# Binding the helix and strand of an Asp23/Gls24 protein

A histidine on one of the target's helices is the landmark of this site, with a β-strand running nearby. The target is an Asp23/Gls24 family envelope stress response protein from a Candidatus Acetothermia bacterium, and the binder is a 63-residue miniprotein. All structures and binding effects here come from computation, not experiment.

Target: MAEARVEVQLPFGRLVLRPEVLAAIVGKTVDQIEGVKLWHPKGFMGVLGGESGVELDFPEPGVISVNVKIAVMYGYPVHEVAQGVQQAVREALEGFAGVRAKEVNVYVQEVFLPELELEGGEDAAE

Starting binder: MSRLRISSRDLRRLRRLYRRRAGGEVRKLSDDEYEFVYPDGSSRIFMSASAAIIFYAWLLANQ

That histidine is H79. The binder surrounds it with side chains and pairs its own third strand with the target's V106 and V108. Residues numbered up to 63 belong to the binder, and higher numbers to the target. Each step modifies the running best, initially the starting binder, and is judged against it.

## The histidine and the paired strands

Step 1 is F55L, in the binder's second helix, where the phenylalanine rests against target H79. The mutation is predicted to diminish binding. Leucine still reaches H79 and W58 gains contact with it, but Y18 loses its hydrogen bond there, while F36 and I45 lose their packing. The phenyl ring may help organize the whole cluster.

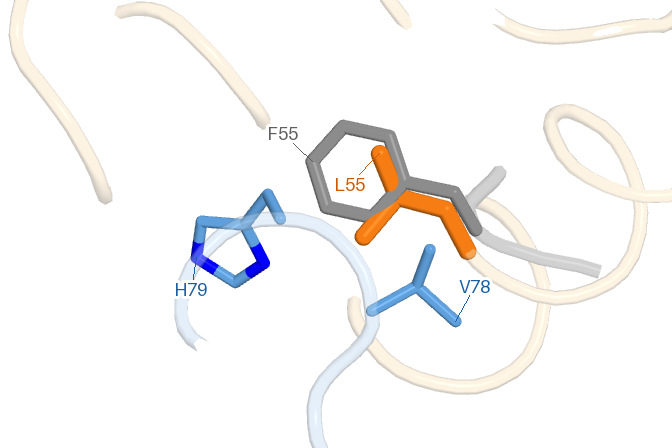
F55L near V78 and H79, with the old side chain in gray, the new one in orange and target residues in blue. In every panel, a dashed line is a polar contact in that particular model; some don't hold up in repeat predictions, and the text doesn't count them.

Step 2, F46Y, alters a third-strand residue that lies against target N105 and Y107 and pairs through its backbone with V106 and V108. This is predicted to boost binding, and Y46 joins the running best. The contacts are unchanged, so they don't explain the gain, though a hydroxyl may suit these fairly polar neighbors.

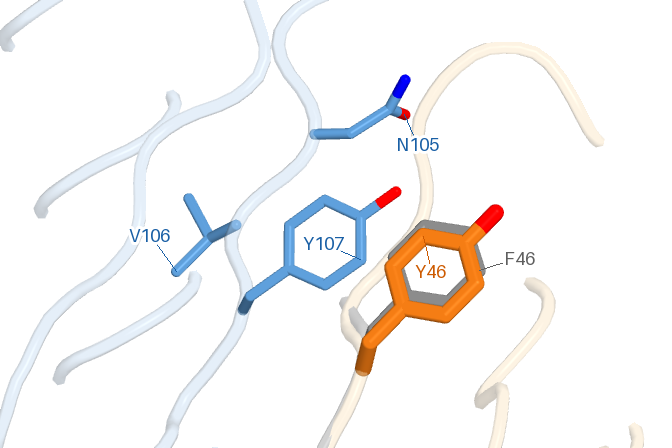
F46Y beside target N105, V106 and Y107.

Step 3 tries F55L with Y46 in place, again removing a ring that packs on H79. Now it is predicted to diminish binding sharply. Leucine keeps the contact, but the Y18 hydrogen bond and I45 packing on H79 disappear once more, suggesting that the ring supports its neighbors.

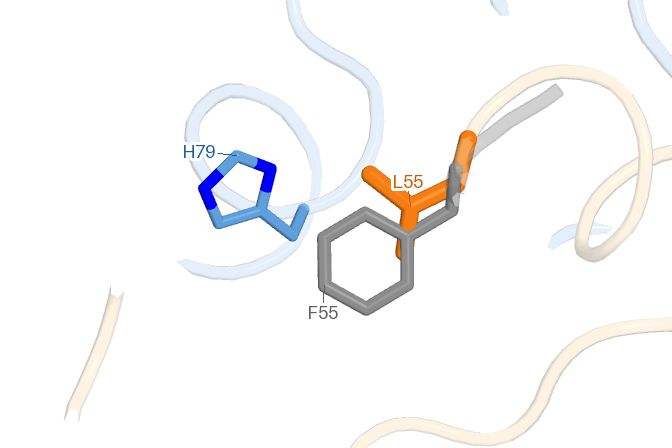
F55L next to target H79.

## The loop facing R90

Step 4 makes S43T just before the binder's third strand, where serine hydrogen-bonds to target R90 and the V104 backbone. Predicted binding falls steeply. Threonine merely packs on Q86, and although binder R44 gains a salt bridge to E103, its backbone bonds to N105 and V106 vanish. The branched side chain probably disturbs the start of the strand pairing.

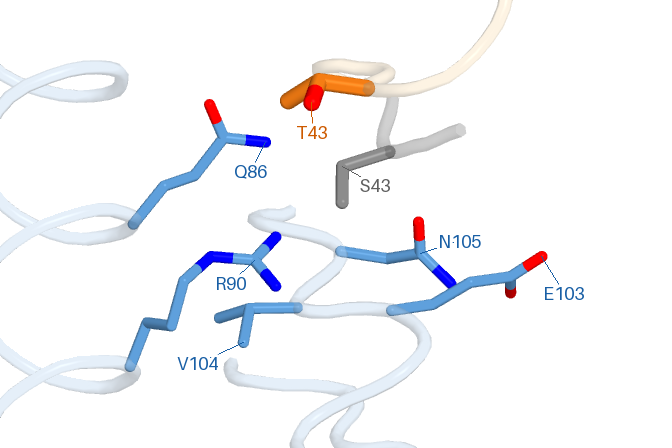
S43T among target Q86, R90, E103, V104 and N105.

In step 5, S43D replaces the same serine, with its bonds to R90 and V104. The change is predicted to boost binding and is carried forward. Aspartate forms a salt bridge with R90, retains the V104 backbone bond and also packs against V104. It likely does the serine's job while adding a charge that complements the arginine.

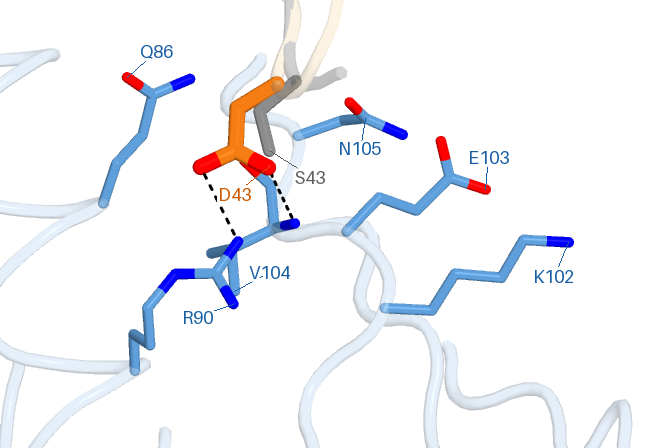
S43D with target Q86, R90 and V104.

## Along the target helix and the strand's far end

Step 6 is I45R, at a strand position that nestles against H79, A82 and Q86 on the target helix. It is predicted to diminish binding severely. No reliable bound arrangement emerges, so new contacts can't be assigned. A long, charged side chain is presumably hard to accommodate against the helix.

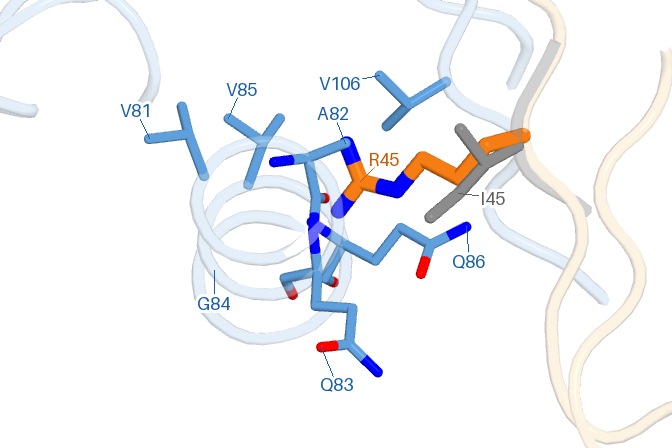
I45R overlaid on the earlier design's pose, near target A82, Q83, Q86 and V106.

Step 7, S50N, changes a second-helix serine that only grazes target Q109. Predicted binding stays about the same, and the mutation is not kept. Asparagine finds no lasting partner, as might be expected at the fringe of the interface.

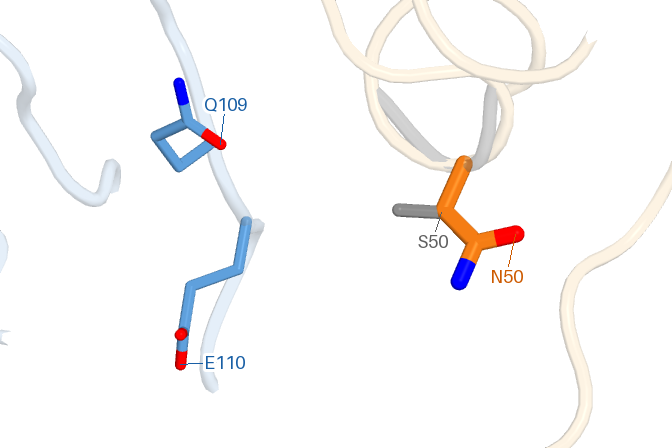
S50N near target Q109 and E110.

Step 8 brings Y38L to a binder loop, where tyrosine packs on H79 and Q83 and hydrogen-bonds to Q83 and Q86. This is predicted to leave binding essentially unchanged, so Y38 stays. Leucine only brushes H79 and Q83, while binder I54 picks up target Y74. The tyrosine's hydrogen bonds may add little net benefit, since water can also satisfy glutamines.

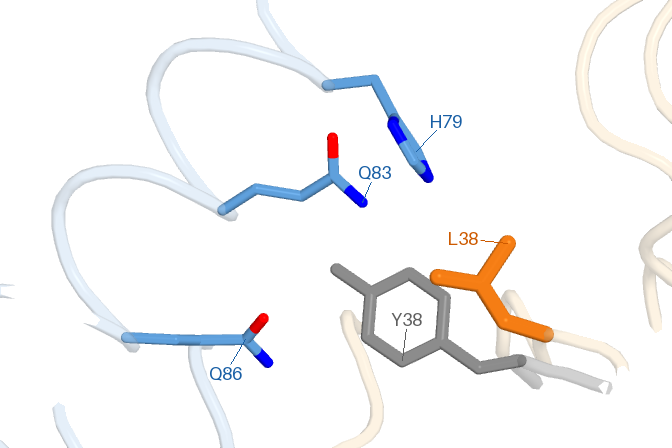
Y38L facing target H79, Q83 and Q86.

Step 9 combines Y46L/S48L/A51P. Y46 covers N105 and Y107, S48 bonds to the backbones of V108 and Q109, and A51 sits against V108. Together they are predicted to diminish binding greatly. L46 loses N105, L48 touches Q109 without either hydrogen bond, P51 contacts V108 and E110, and Y38 leaves H79. Frayed strand pairing is a plausible cause, but no single mutation can be blamed.

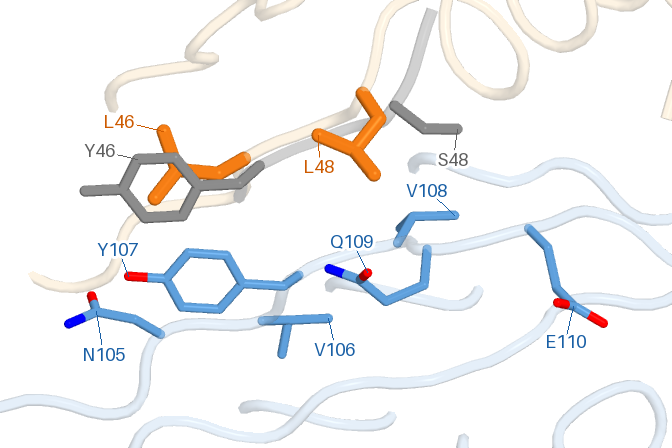
Y46L and S48L along the target stretch from N105 to E110.

## Position 43 and the third strand

Step 10, D43A, removes the carboxylate that engages target R90 and V104. A large drop in binding is predicted. Alanine makes only glancing contact with Q86. It has no side-chain group that can accept a hydrogen bond, which probably accounts for the loss.

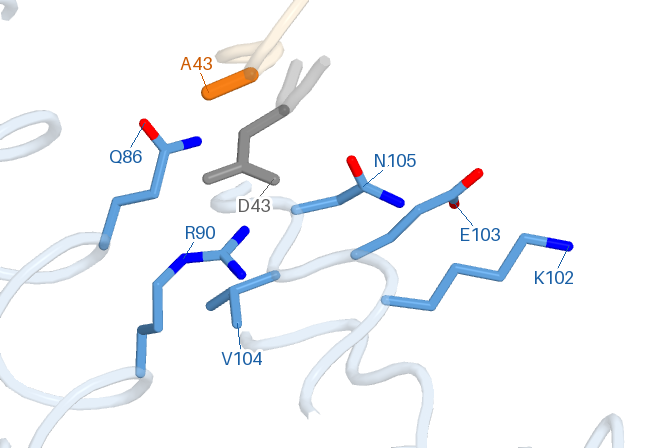
D43A amid target Q86, R90 and V104.

Step 11 puts D43V at the same R90 and V104 contact. This too is predicted to diminish binding heavily. Valine packs on Q86 and I54 gains Y74, but Y38 loses its bond to Q86, and the R44 backbone lets go of Q86 and N105. As with threonine, branching seems disruptive, and nonpolar packing appears a poor substitute for the polar bonds.

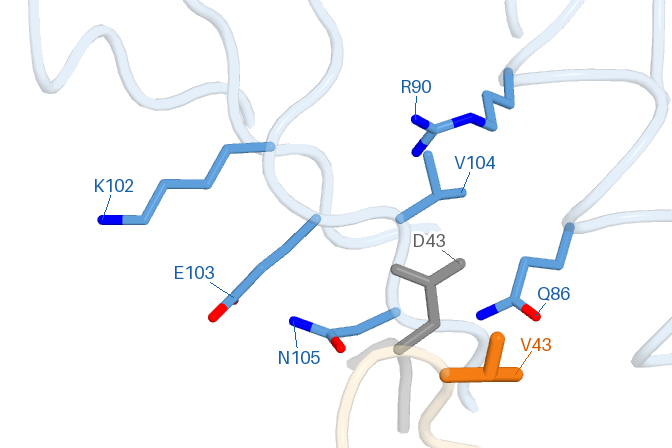
D43V with target Q86, R90, V104 and N105.

Step 12 is R44S/Y46L/S48E. R44 bonds through its backbone to Q86, N105 and V106, Y46 lies on N105 and Y107, and S48 bonds to V108 and Q109. The trio is predicted to diminish binding substantially. S44 keeps its bonds, but L46 loses N105 and E48 loses the Q109 hydrogen bond. Y38 also leaves H79, while I54 gains Y74. The strands remain paired, which points to the side chains without singling one out.

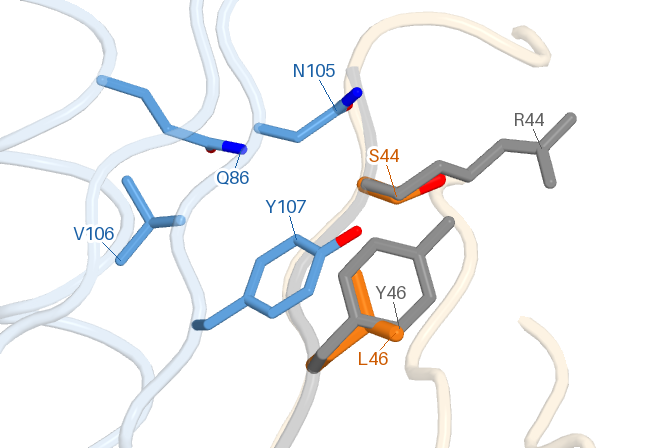
R44S and Y46L opposite target Q86, N105, V106 and Y107.

Step 13 changes that arginine alone, with R44H, at a position whose steady target contacts all use its backbone. Binding is predicted to diminish. Histidine preserves the bonds to Q86, N105 and V106, so the contacts offer no explanation.

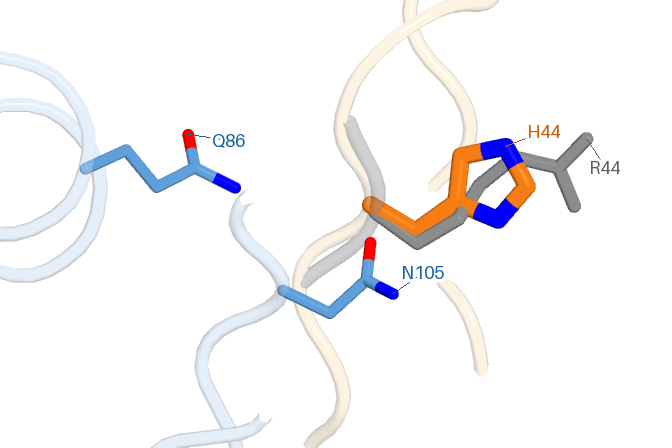
R44H by target Q86 and N105.

Step 14, Y46A, strips away the ring lying over N105 and Y107. The prediction is weaker binding. Alanine retains the strand pairing and touches Y107 but not N105. Elsewhere, R44 packs on N105, F36 on H79 and I54 on Y74. These additions apparently don't replace a broad aromatic surface.

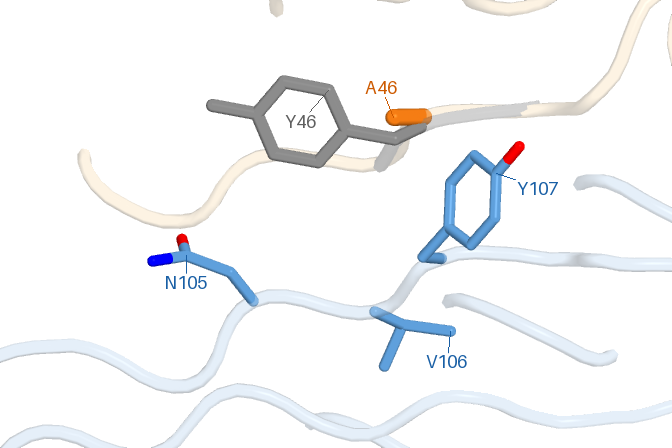
Y46A across from target N105, V106 and Y107.

With R44M, step 15 returns to the arginine whose backbone holds Q86, N105 and V106. Methionine is predicted to diminish binding by a wide margin. Again the bonds all survive. Since neither histidine nor methionine matches arginine, its positive charge may matter, perhaps through attraction to target E103, but that is conjecture.

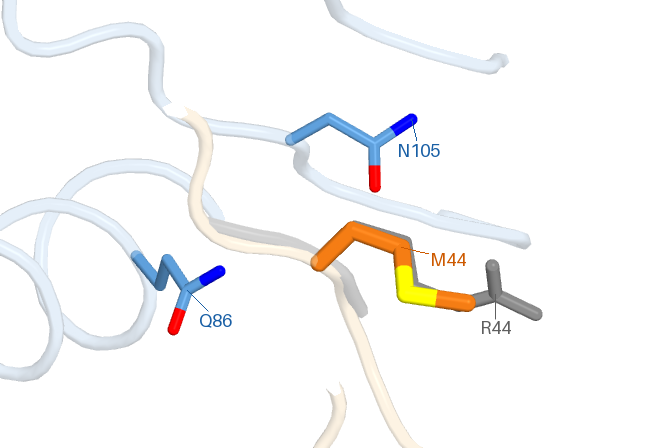
R44M beside target Q86 and N105.

Step 16 makes D43T/I45T/M47F, replacing the R90 salt bridge partner, the isoleucine against H79, A82 and Q86, and a methionine that packs on V78, H79 and V108. Predicted binding collapses, and the complex cannot be modelled with confidence. Threonine at 43 has already fared poorly, but added polarity at 45 or a rigid ring at 47 could also contribute.

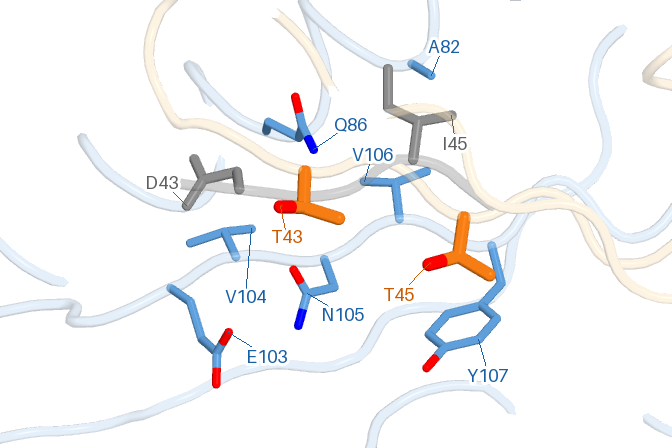
I45T and D43T superimposed on the earlier design's pose, near target A82, Q86 and E103 through Y107.

## Around the rim of the site

Step 17 is E33F/Y38S/S48W. E33, on the binder's second strand, skims Y107; Y38 contacts H79, Q83 and Q86; and S48 bonds to V108 and Q109. The set is predicted to diminish binding markedly. F33 packs on Y107, and W48 packs on and hydrogen-bonds to Q109. However, the backbone pairing at 48 is gone, S38 has no stable contact, and D43 stops packing on V104. These losses may outweigh the new aromatic contacts.

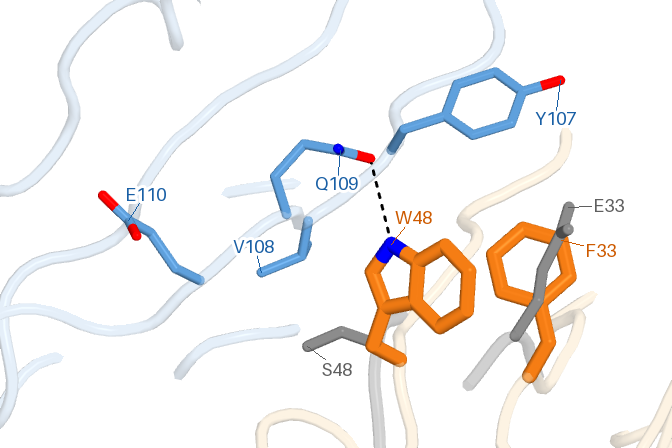
S48W and E33F around target Y107, V108, Q109 and E110.

Step 18, M1N/A22Y/S42A, changes the binder's N-terminus, first helix and the loop before its third strand, at positions with no consistent target contact. The combination is predicted to boost binding and becomes the running best. Y22 packs on H79, A42 lightly touches K102, E103 and N105, and N1 remains uninvolved, while I45 loses Q86. Another ring against the histidine is an appealing explanation, though it is never tested alone.

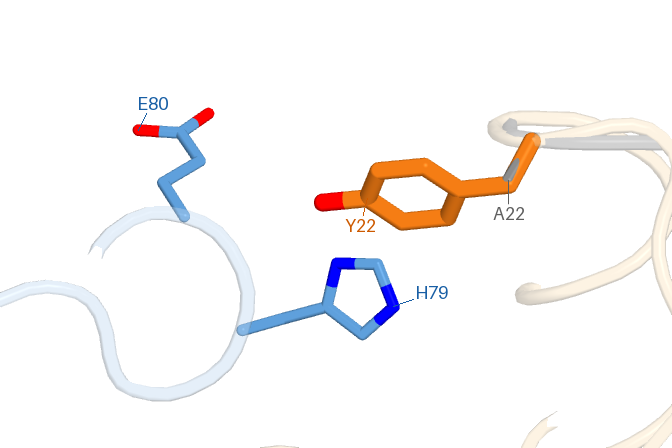
A22Y near target H79 and E80.

Step 19 joins Y18W/E33M/I45V. Y18 packs on and hydrogen-bonds to H79, E33 just reaches Y107, and I45 contacts H79 and A82. This is predicted to diminish binding, so it is not adopted. W18 packs without the hydrogen bond, V45 touches only A82, and Y38 loses its Q86 bond. M33 gains packing on Y107, as does F55 on V78. A looser grip on H79 may be responsible, though the mutations' effects can't be separated.

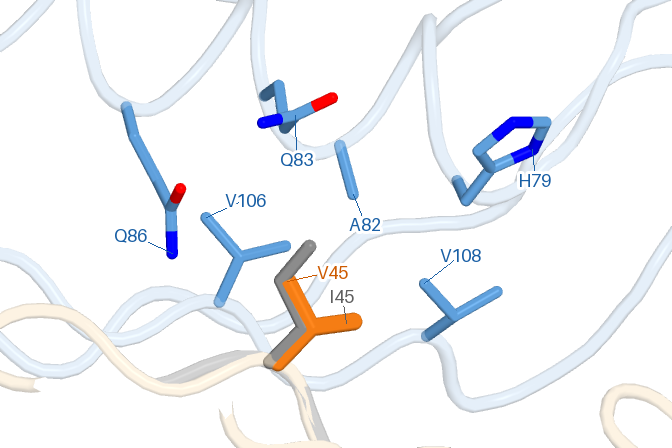
I45V among target H79, A82, Q83, Q86, V106 and V108.

## What this target wants

The best design overall comes from step 18 and carries M1N/A22Y/S42A/S43D/F46Y. Its modelled interface is confident, and it is predicted to bind far better than the start.

Final binder: NSRLRISSRDLRRLRRLYRRRYGGEVRKLSDDEYEFVYPDGADRIYMSASAAIIFYAWLLANQ

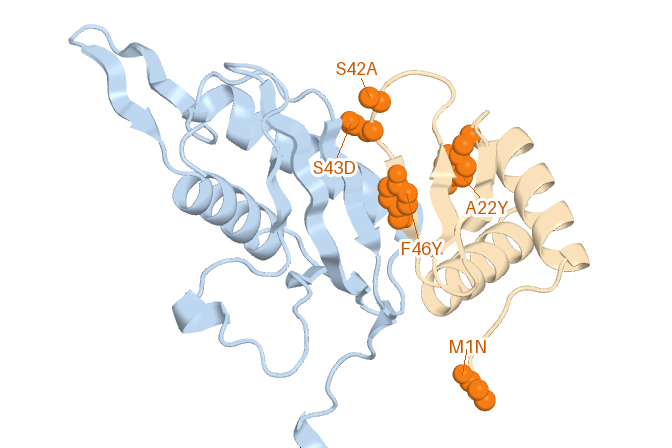
The final complex, with the target in pale blue, the binder in pale orange and side chains that differ from the start as orange spheres.

The predictions favor a binder strand paired with target V106 and V108 through positions 44, 46 and 48. Aspartate is preferred at 43, facing R90, arginine at 44 for unclear reasons, and tyrosine at 46, over N105 and Y107. Serine is the safest choice at 48, although its replacements appear only in combinations.

Around target H79, they favor aromatic and nonpolar side chains: F55, together with Y18, Y22, I45 and M47, whose individual contributions are less certain. Positions 38 and 50 tolerate leucine and asparagine, respectively.

The choices predicted to diminish binding, and so best avoided, are alanine, valine or threonine at 43, histidine or methionine at 44, arginine at 45, and giving up the ring at 46 or 55.